The target is a ChsH2 C-terminal OB-fold domain-containing protein from Actinomycetota.

Target sequence: MLATDPHLFRLPGDGEDRPHLLGSYSAEAGLHFWPRRRRCPVTRTPVEDVELGPVGTLYAWTFLHVPRMGKVSFGDTGGYAVGQVDLPEGVRVQAPLVGSQHDWSIGDEMALTLFPVGTDDDGQELVTFRFEVVR

Starting nanobody, numbered sequentially along the chain: EVQLVESGGGVVQPGGSLRLSCAASGSTSSIEFMYWYRQAAGIERELIATISDKGSAFYVDSVKGRFTISRDNSENTMYLQMNSLRAEDTGLYYCAALSKYTKGGPSYWGQGTLVTVSS

Predicted structure:
């Protein structure tokens, strides 16, 4: 199993159920950022590598319609939902949501989860991350 | 445990000035960083300034040179002096704070004070 964007998130380690985002922390200002950066945009000083998530709060969402391409179907709804999730570190992350609009409401707890997107040439499963509702 | 209350918002003409206050109460000795955020209608809340308990202050580029953040630790109050106000400074201004005992983002938030810059 391989991450599609290993600079953005890491796979769950041993004993973990969920992926984590790869971000930055400015100790000088007490600020977090995602994706990773070398310097804080506010203080202009170096930052520390940190992990973010895996749980946050749904701030907003929208539905994105996927154009039809002949007989190719992207699901019964013709699209997917994208959410903005506020992490406890004060970082807002935009990513697709797992499930349907009946599964979530603004203010719900959302957690990072792996989402399969295919296989590489060596037969390794490729995964990305999504947000899903915490039950 | 920590409560933050903003005040000083109002209506002002372009080029004018306002001074916002953020009074902290409760377990205030734990506060290491304080922040001003603002949110215009239809836009995400944005950080505009931060100040540490040692007085180190930093600003985003859009307010640098016009806004001054300061902190009176004896009164547990943070201030934002806003000069040369522009229409795009209109929004709801939030005070936030982060305890030195946590590694997360700002843990405490005020309710916000409205600033309107209009002619």
């Amino acid at each position: 199993m391989l991450a599609t964007d290993p600079h953005l998130f890491r796979l769950p380690g041993d004993g973990e159920d969920r992926p984590h985002l790869l971000g930055s922390y400015s100790a000088e200002a007490g600020l977090h950022f995602w994706p990773r950066r070398r310097r804080c945009p506010v203080t202009r000083t170096p930052v520390e590598d940190v992990e973010l998530g895996p749980v946050g709060t749904l701030y907003a969402w929208t539905f994105l319609h996927v154009p039809r391409m002949g007989k190719v179907s992207f699901g019964d709804t013709g699209g997917y939902a994208v959410g903005q999730v506020d992490l406890p570190e004060g970082v807002r992350v935009q990513a697709p949501l797992v499930g349907s609009q009946h599964d979530w409401s603004i203010g719900d707890e959302m957690a990072l989860t792996l989402f399969p997107v295919g296989t590489d040439d060596d037969g390794q499963e490729l995964v990305t991350f999504r947000f899903e509702v915490v039950r | 445990e920590v409560q933050l209350v903003e005040s000083g918002g109002g209506v002002v003409q372009p080029g004018g000035s306002l001074r916002l206050s953020c009074a902290a109460s409760g377990s205030t000795s734990s506060i290491e960083f304080m922040y001003w955020y603002r949110q215009a209608a239809g836009i995400e809340r944005e950080l505009i300034a931060t100040i540490s308990d040692k007085g180190s202050a930093f600003y985003v580029d859009s307010v640098k040179g016009r806004f001054t953040i300061s902190r009176d630790n004896s009164e547990n109050t943070m201030y934002l002096q806003m000069n040369s106000l522009r229409a795009e400074d209109t929004g709801l201004y939030y005070c936030a704070a982060l305890s030195k005992y946590t590694k997360g983002g700002p843990s405490y938030w005020g309710q916000g004070t409205l600033v309107t810059v209009s002619s």

All structures and binding changes here are computational predictions, not measurements.

## Mutant 1: positions 35 and 59

Q: Up, down or flat: where does predicted binding go after changing the binder's Tyr35 to Gly and Tyr59 to Trp?

A: Far down. In the starting design, Tyr35 in CDR1 hydrogen-bonds to the backbone of the target's Ala29 and Gly30 and rests against its Leu31, while Tyr59 in CDR2 only grazes target Val42. The mutant cannot be placed reliably on the target. Losing the well-connected Tyr35 side chain is the likelier cause, though the substitutions are not separated here.

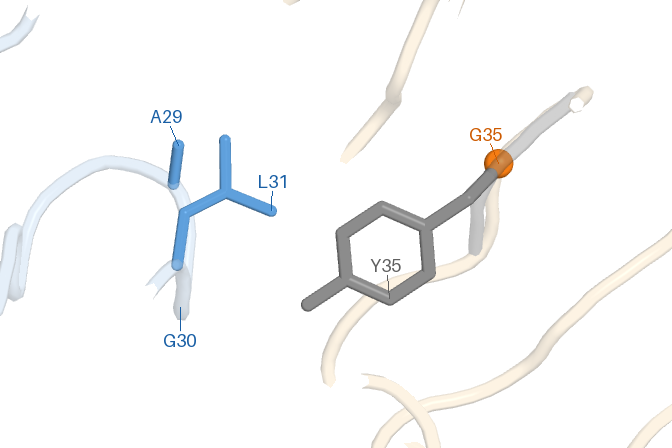
Tyr35 to Gly, laid onto the earlier design's pose beside target Ala29, Gly30 and Leu31, with the old side chain gray, the new residue orange and the target blue. These views use one predicted model apiece and draw its polar contacts as dashes; the text goes by what most predictions agree on, which may be fewer bonds.

## Mutant 2: positions 35 and 50

Q: Is the mutant with Tyr35 to Leu and Thr50 to Val a stronger or weaker binder than the starting design?

A: Much weaker, by prediction, and no dependable bound arrangement emerges. Leucine keeps position 35 hydrophobic but has neither a ring nor a hydroxyl to offer the target's backbone. Thr50, in CDR2, has only glancing contact with target Ala29 and Val42 to lose, so suspicion again falls on position 35.

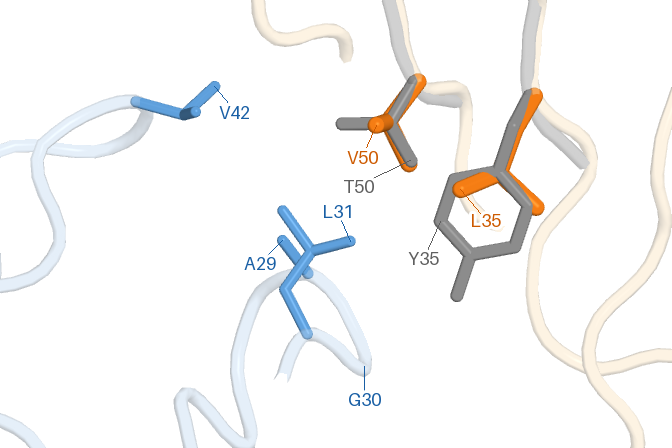
Tyr35 to Leu and Thr50 to Val, overlaid on the earlier pose with target Ala29, Gly30, Leu31 and Val42.

## Mutant 3: positions 33 and 35

Q: So if I change Phe33 to Ile and Tyr35 to Ile, does binding go down?

A: Yes, predicted binding drops steeply. The binder's Phe33 lies against target Glu28, Ala29 and Gly30, so it and Tyr35 together cover a stretch where a loop runs into a strand. With both CDR1 rings gone, the model finds no convincing fit. Short, branched isoleucines probably cannot cover the same surface.

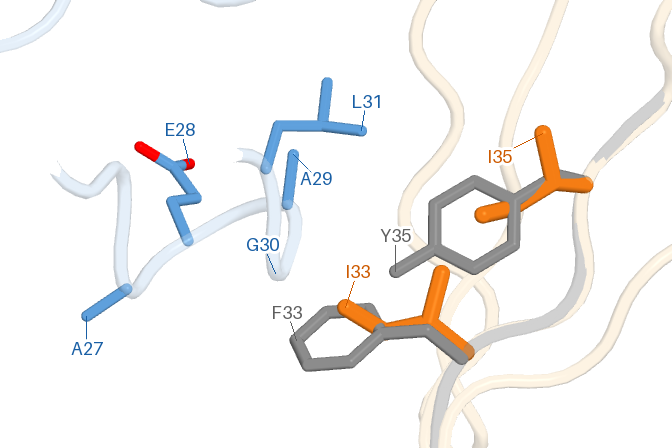
Phe33 to Ile and Tyr35 to Ile, overlaid on the earlier pose with target Ala27 through Leu31.

## Mutant 4: position 58

Q: What does Phe58 to His mean for target engagement?

A: Stronger engagement is predicted. In CDR2, Phe58 sits against the target's loop residues Glu28 and Thr43. Histidine keeps both contacts and adds a hydrogen bond to Glu28, suggesting that a ring with a donor suits this acidic neighbor. Elsewhere, binder Ser56 gains a hydrogen bond to Glu28, and the framework's Glu44 trades a hydrogen bond with target Gln84 for a salt bridge with target Arg92. This mutant becomes the best design so far.

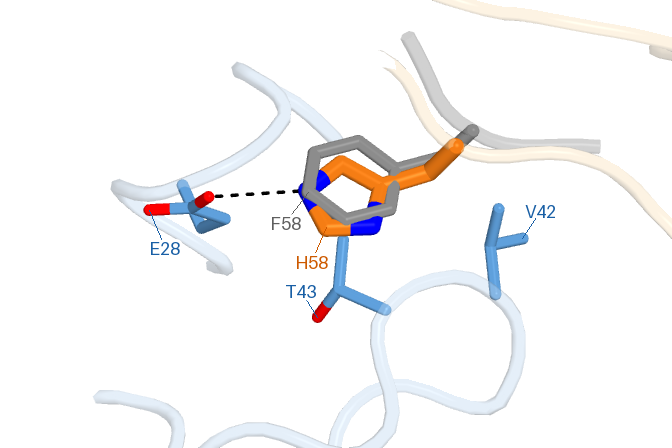
Phe58 to His, with target Glu28, Val42 and Thr43.

## Mutant 5: position 105

Q: Would swapping the best design so far for its Gly105 to Lys mutant improve our hit?

A: No, it is a predicted setback. Gly105 in CDR3 makes backbone-to-backbone hydrogen bonds with the target loop at Pro88 and Glu89. Lysine gives these up and leans on target Gly90, while binder Tyr35 loses its bond to target Gly30. Glycine's small size and flexibility may be what lets the backbones meet, and it stays.

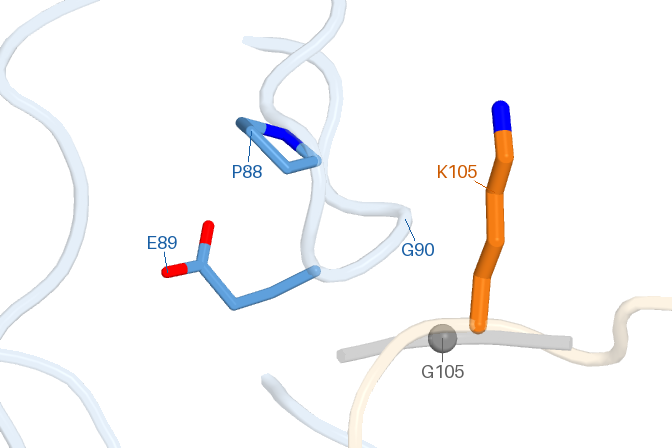
Gly105 to Lys, with target Pro88, Glu89 and Gly90.

## Mutant 6: positions 33 and 56

Q: Is binding up, down or flat after Phe33 to Met and Ser56 to Glu?

A: Sharply down in the model, which cannot settle on a complex. Methionine replaces the flat ring covering target Glu28 through Gly30 with a flexible chain. In CDR2, glutamate replaces a hydrogen-bond partner of target Glu28 with a charge that could repel it. Either or both could be responsible.

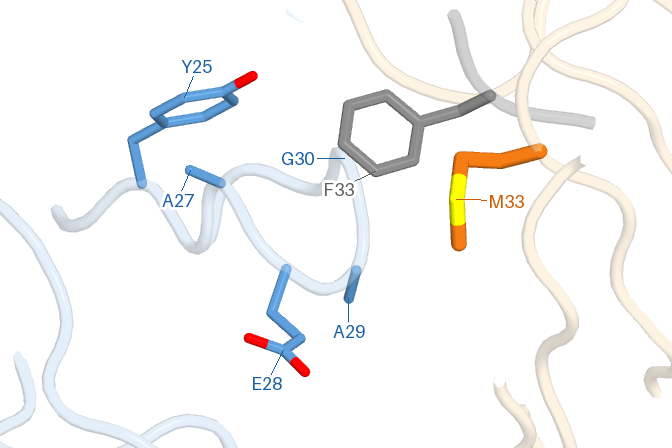
Phe33 to Met, with target Tyr25 and Ala27 through Gly30.

## Mutant 7: position 35

Q: Does Tyr35 to Leu alone make a stronger or weaker binder than the best design so far?

A: A far weaker one, as computed, with no trustworthy binding position. This isolates position 35 and suggests that hydrophobic bulk is not enough. Leucine could in principle touch target Leu31, but its side chain cannot reproduce tyrosine's hydrogen bonds to the backbone of Ala29 and Gly30.

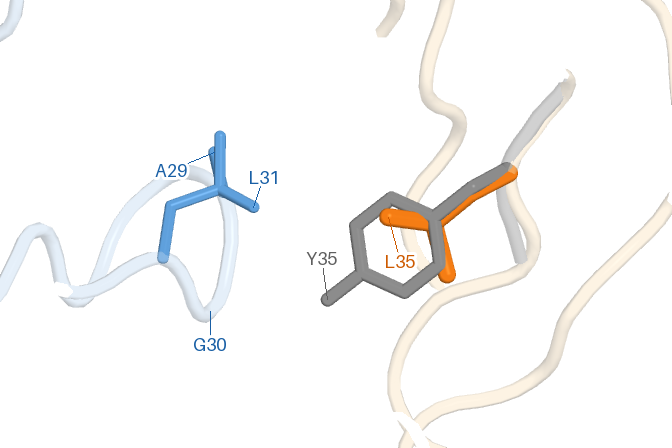
Tyr35 to Leu, overlaid on the earlier pose with target Ala29, Gly30 and Leu31.

## Mutant 8: positions 30 and 58

Q: What should we expect for target engagement from changing the binder's Ser30 to Asp and His58 to Tyr?

A: Probably no change, according to the prediction. Position 30 in CDR1 makes no lasting target contact as either residue. Tyr58, like histidine, hydrogen-bonds to target Glu28 and lies against Glu28 and Thr43. Binder Ser56 loses its bond to Glu28 without an evident net cost. Neither substitution is carried forward.

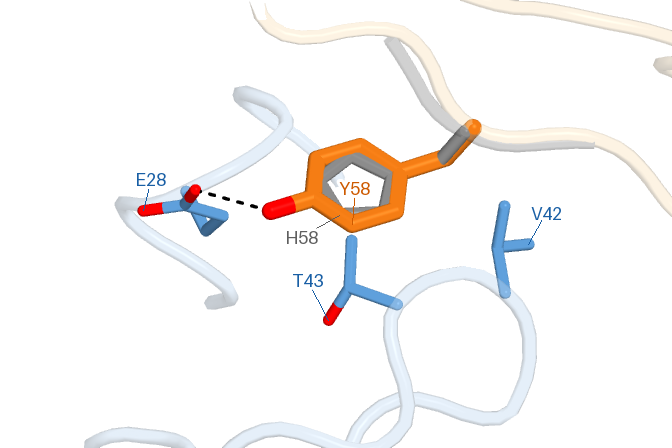
His58 to Tyr, with target Glu28, Val42 and Thr43.

## Mutant 9: positions 35 and 58

Q: Would the mutant with Tyr35 to Val and His58 to Thr improve on the best design so far?

A: No, the predicted setback is large, and the binder's placement becomes uncertain. Valine cannot make Tyr35's hydrogen bonds to the target backbone, and threonine may be too short to span target Glu28 and Thr43 as His58 does. Since losing Tyr35 could explain the result alone, it says little about threonine.

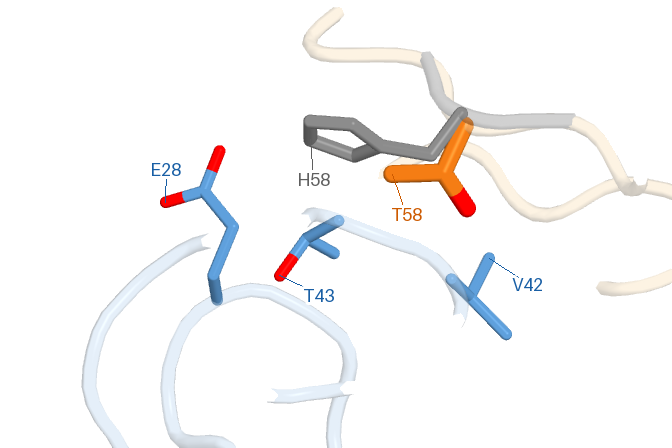
His58 to Thr, overlaid on the earlier pose with target Glu28, Val42 and Thr43.

## Mutant 10: position 33

Q: If I introduce just Phe33 to Gln, does binding go down?

A: Yes, modelled binding falls a long way, leaving no reliable docked structure. This single substitution shows that Phe33 matters in its own right. Glutamine is polar and flexible, and presumably cannot replace the broad, rigid face that phenylalanine lays over target Glu28, Ala29 and Gly30.

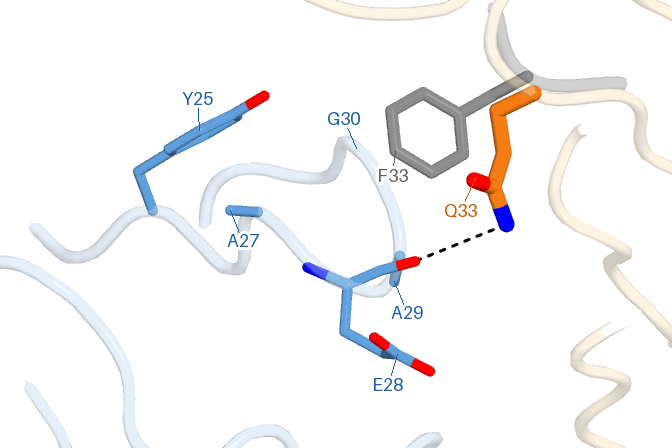
Phe33 to Gln, with target Tyr25 and Ala27 through Gly30.

## Mutant 11: positions 56 and 104

Q: Up, down or flat: how does binding move with Ser56 to Asp and Gly104 to Leu?

A: Down by a wide margin in the prediction, with no well-defined complex. Beforehand, Ser56 hydrogen-bonds to target Glu28, and Gly104 in CDR3 just brushes target His32, Pro88 and Glu89. As in mutant 6, an acid at position 56 could repel Glu28, but this pair alone cannot separate that from the added bulk at 104.

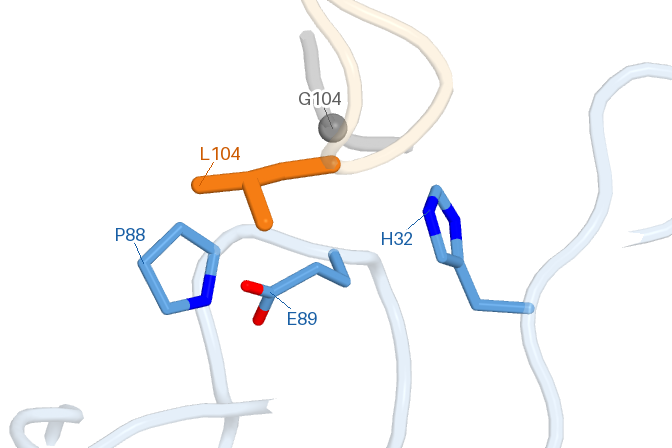
Gly104 to Leu, overlaid on the earlier pose with target His32, Pro88 and Glu89.

## Mutant 12: positions 103 and 104

Q: Is the mutant with Lys103 to Arg and Gly104 to Leu stronger or weaker than the best design so far?

A: Stronger, the model predicts. Lys103 in CDR3 has no stable target contact in the preceding design. Arg103 lies against target Tyr25, forms a salt bridge with Glu48 and makes a backbone hydrogen bond to His32. Leu104 now nestles against target Pro88, which glycine hardly reaches. Arginine's flat, charged tip plausibly suits aromatic and acidic neighbors, and leucine suits proline's nonpolar ring, though the credit cannot be divided. Both are carried forward. Leucine's acceptance here also points toward Asp56 as the trouble in mutant 11.

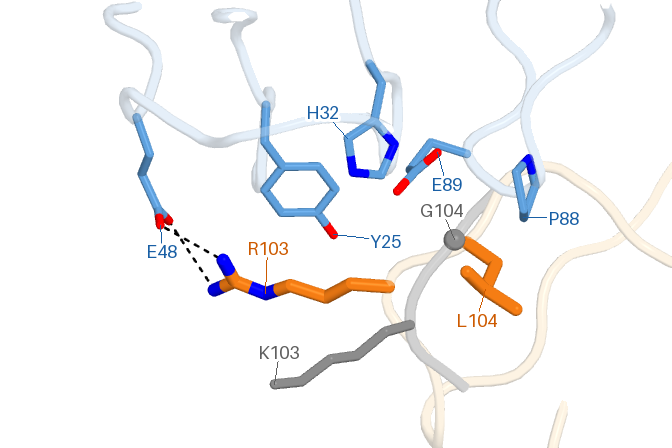
Lys103 to Arg and Gly104 to Leu, with target Tyr25, His32, Glu48, Pro88 and Glu89.

## Mutant 13: positions 98 and 103

Q: So if I change Leu98 to Phe and Arg103 to His, does binding go down?

A: Yes, a large drop is predicted. Leu98 in CDR3 presses against target Gly30, whereas phenylalanine only skims Gly30 and Tyr25. His103 keeps none of arginine's steady contacts with target Tyr25, His32 and Glu48, perhaps because it is shorter and mostly uncharged. Both positions lose contact, so neither can be blamed alone.

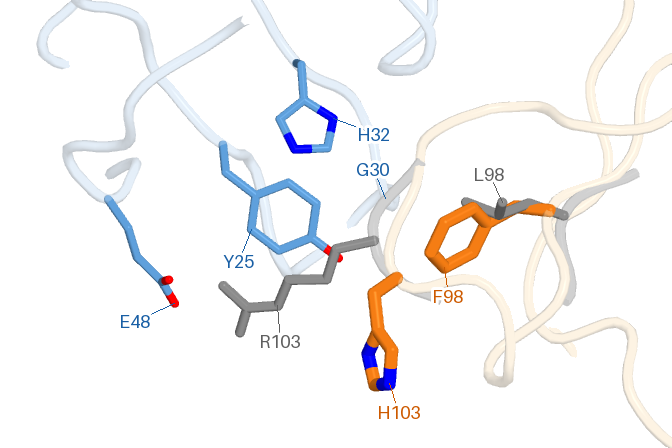
Leu98 to Phe and Arg103 to His, with target Tyr25, Gly30, His32 and Glu48.

## Mutant 14: positions 50 and 58

Q: What is the consequence of Thr50 to Val and His58 to Tyr for target engagement?

A: Engagement is expected to strengthen. Valine replaces threonine's hydroxyl with a methyl group and turns a faint touch on target Ala29 into close nonpolar contact. Tyr58 retains histidine's hydrogen bond to target Glu28 and its contacts with Glu28 and Thr43, while binder Ser56 again loses its bond to Glu28. The flat result with Tyr58 in mutant 8 hints that Val50 supplies the gain, but it is not tested alone. Both substitutions are kept.

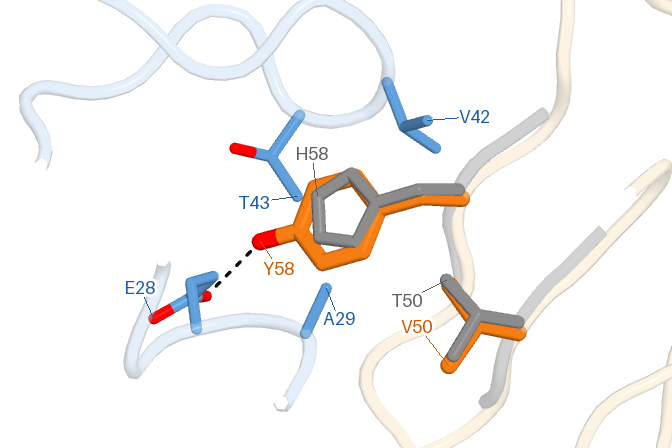
Thr50 to Val and His58 to Tyr, with target Glu28, Ala29, Val42 and Thr43.

## Mutant 15: positions 58 and 59

Q: Would adopting Tyr58 to Phe and Tyr59 to Trp improve our hit against the target?

A: No, the model predicts a setback. Phe58 sits against target Glu28, Val42 and Thr43 but lacks the hydroxyl that bonds to Glu28. Trp59, like tyrosine, only grazes Val42. The lost hydrogen bond is the likelier explanation, in line with mutant 4, although tryptophan may contribute. Neither substitution is kept.

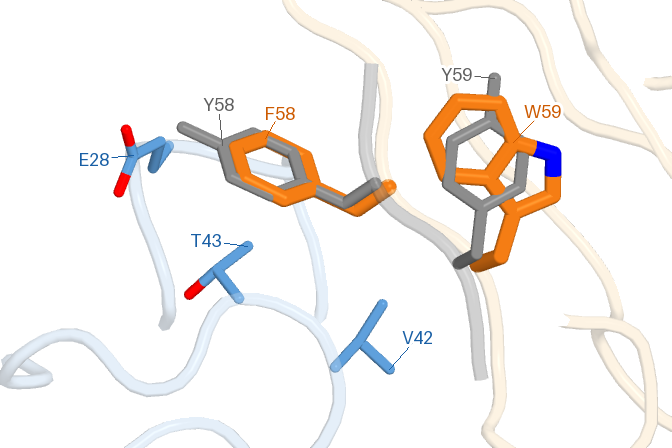
Tyr58 to Phe and Tyr59 to Trp, with target Glu28, Val42 and Thr43.

## What the predictions favor

The best design overall is mutant 14, predicted to bind far better than the start, with moderate confidence in its modelled interface. Relative to the start, it carries Thr50 to Val, Phe58 to Tyr, Lys103 to Arg and Gly104 to Leu.

Final sequence: EVQLVESGGGVVQPGGSLRLSCAASGSTSSIEFMYWYRQAAGIERELIAVISDKGSAYYVDSVKGRFTISRDNSENTMYLQMNSLRAEDTGLYYCAALSKYTRLGPSYWGQGTLVTVSS

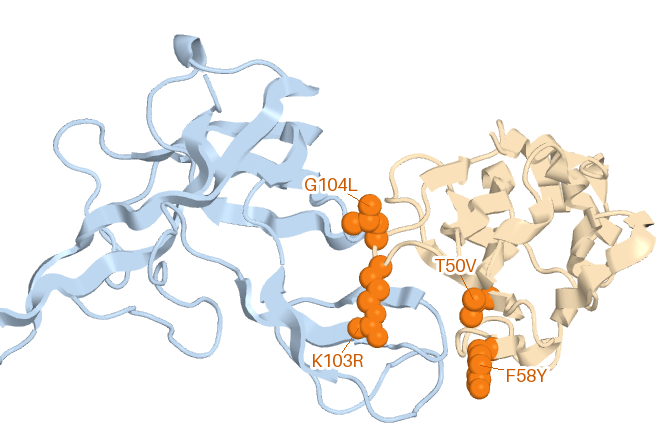
The whole final complex, with the target pale blue, the binder pale orange and the side chains that differ from the start as orange spheres.

Above all, the predictions favor two CDR1 aromatics over the target's Glu28 to Leu31 stretch: Phe33 as a flat cover and Tyr35 as a ring that also hydrogen-bonds to backbone. In CDR2, they favor a ring at 58 that can donate a hydrogen bond to target Glu28, either histidine or tyrosine, and probably a small nonpolar residue at 50 against target Ala29.

In CDR3, the favored combination is Leu98 on target Gly30, Arg103 reaching target Tyr25 and Glu48, Leu104 on target Pro88, and Gly105 for backbone pairing. The framework adds modelled salt bridges from Glu44 and Asp61 to target Arg92 and Arg44, respectively, and sets Leu47 against target Leu31, though no mutant tests these.

The predictions argue against removing either CDR1 ring or putting lysine at 105. On the less direct evidence of paired substitutions, they also disfavor an acid at 56, near target Glu28, and the combination of Phe98 with His103.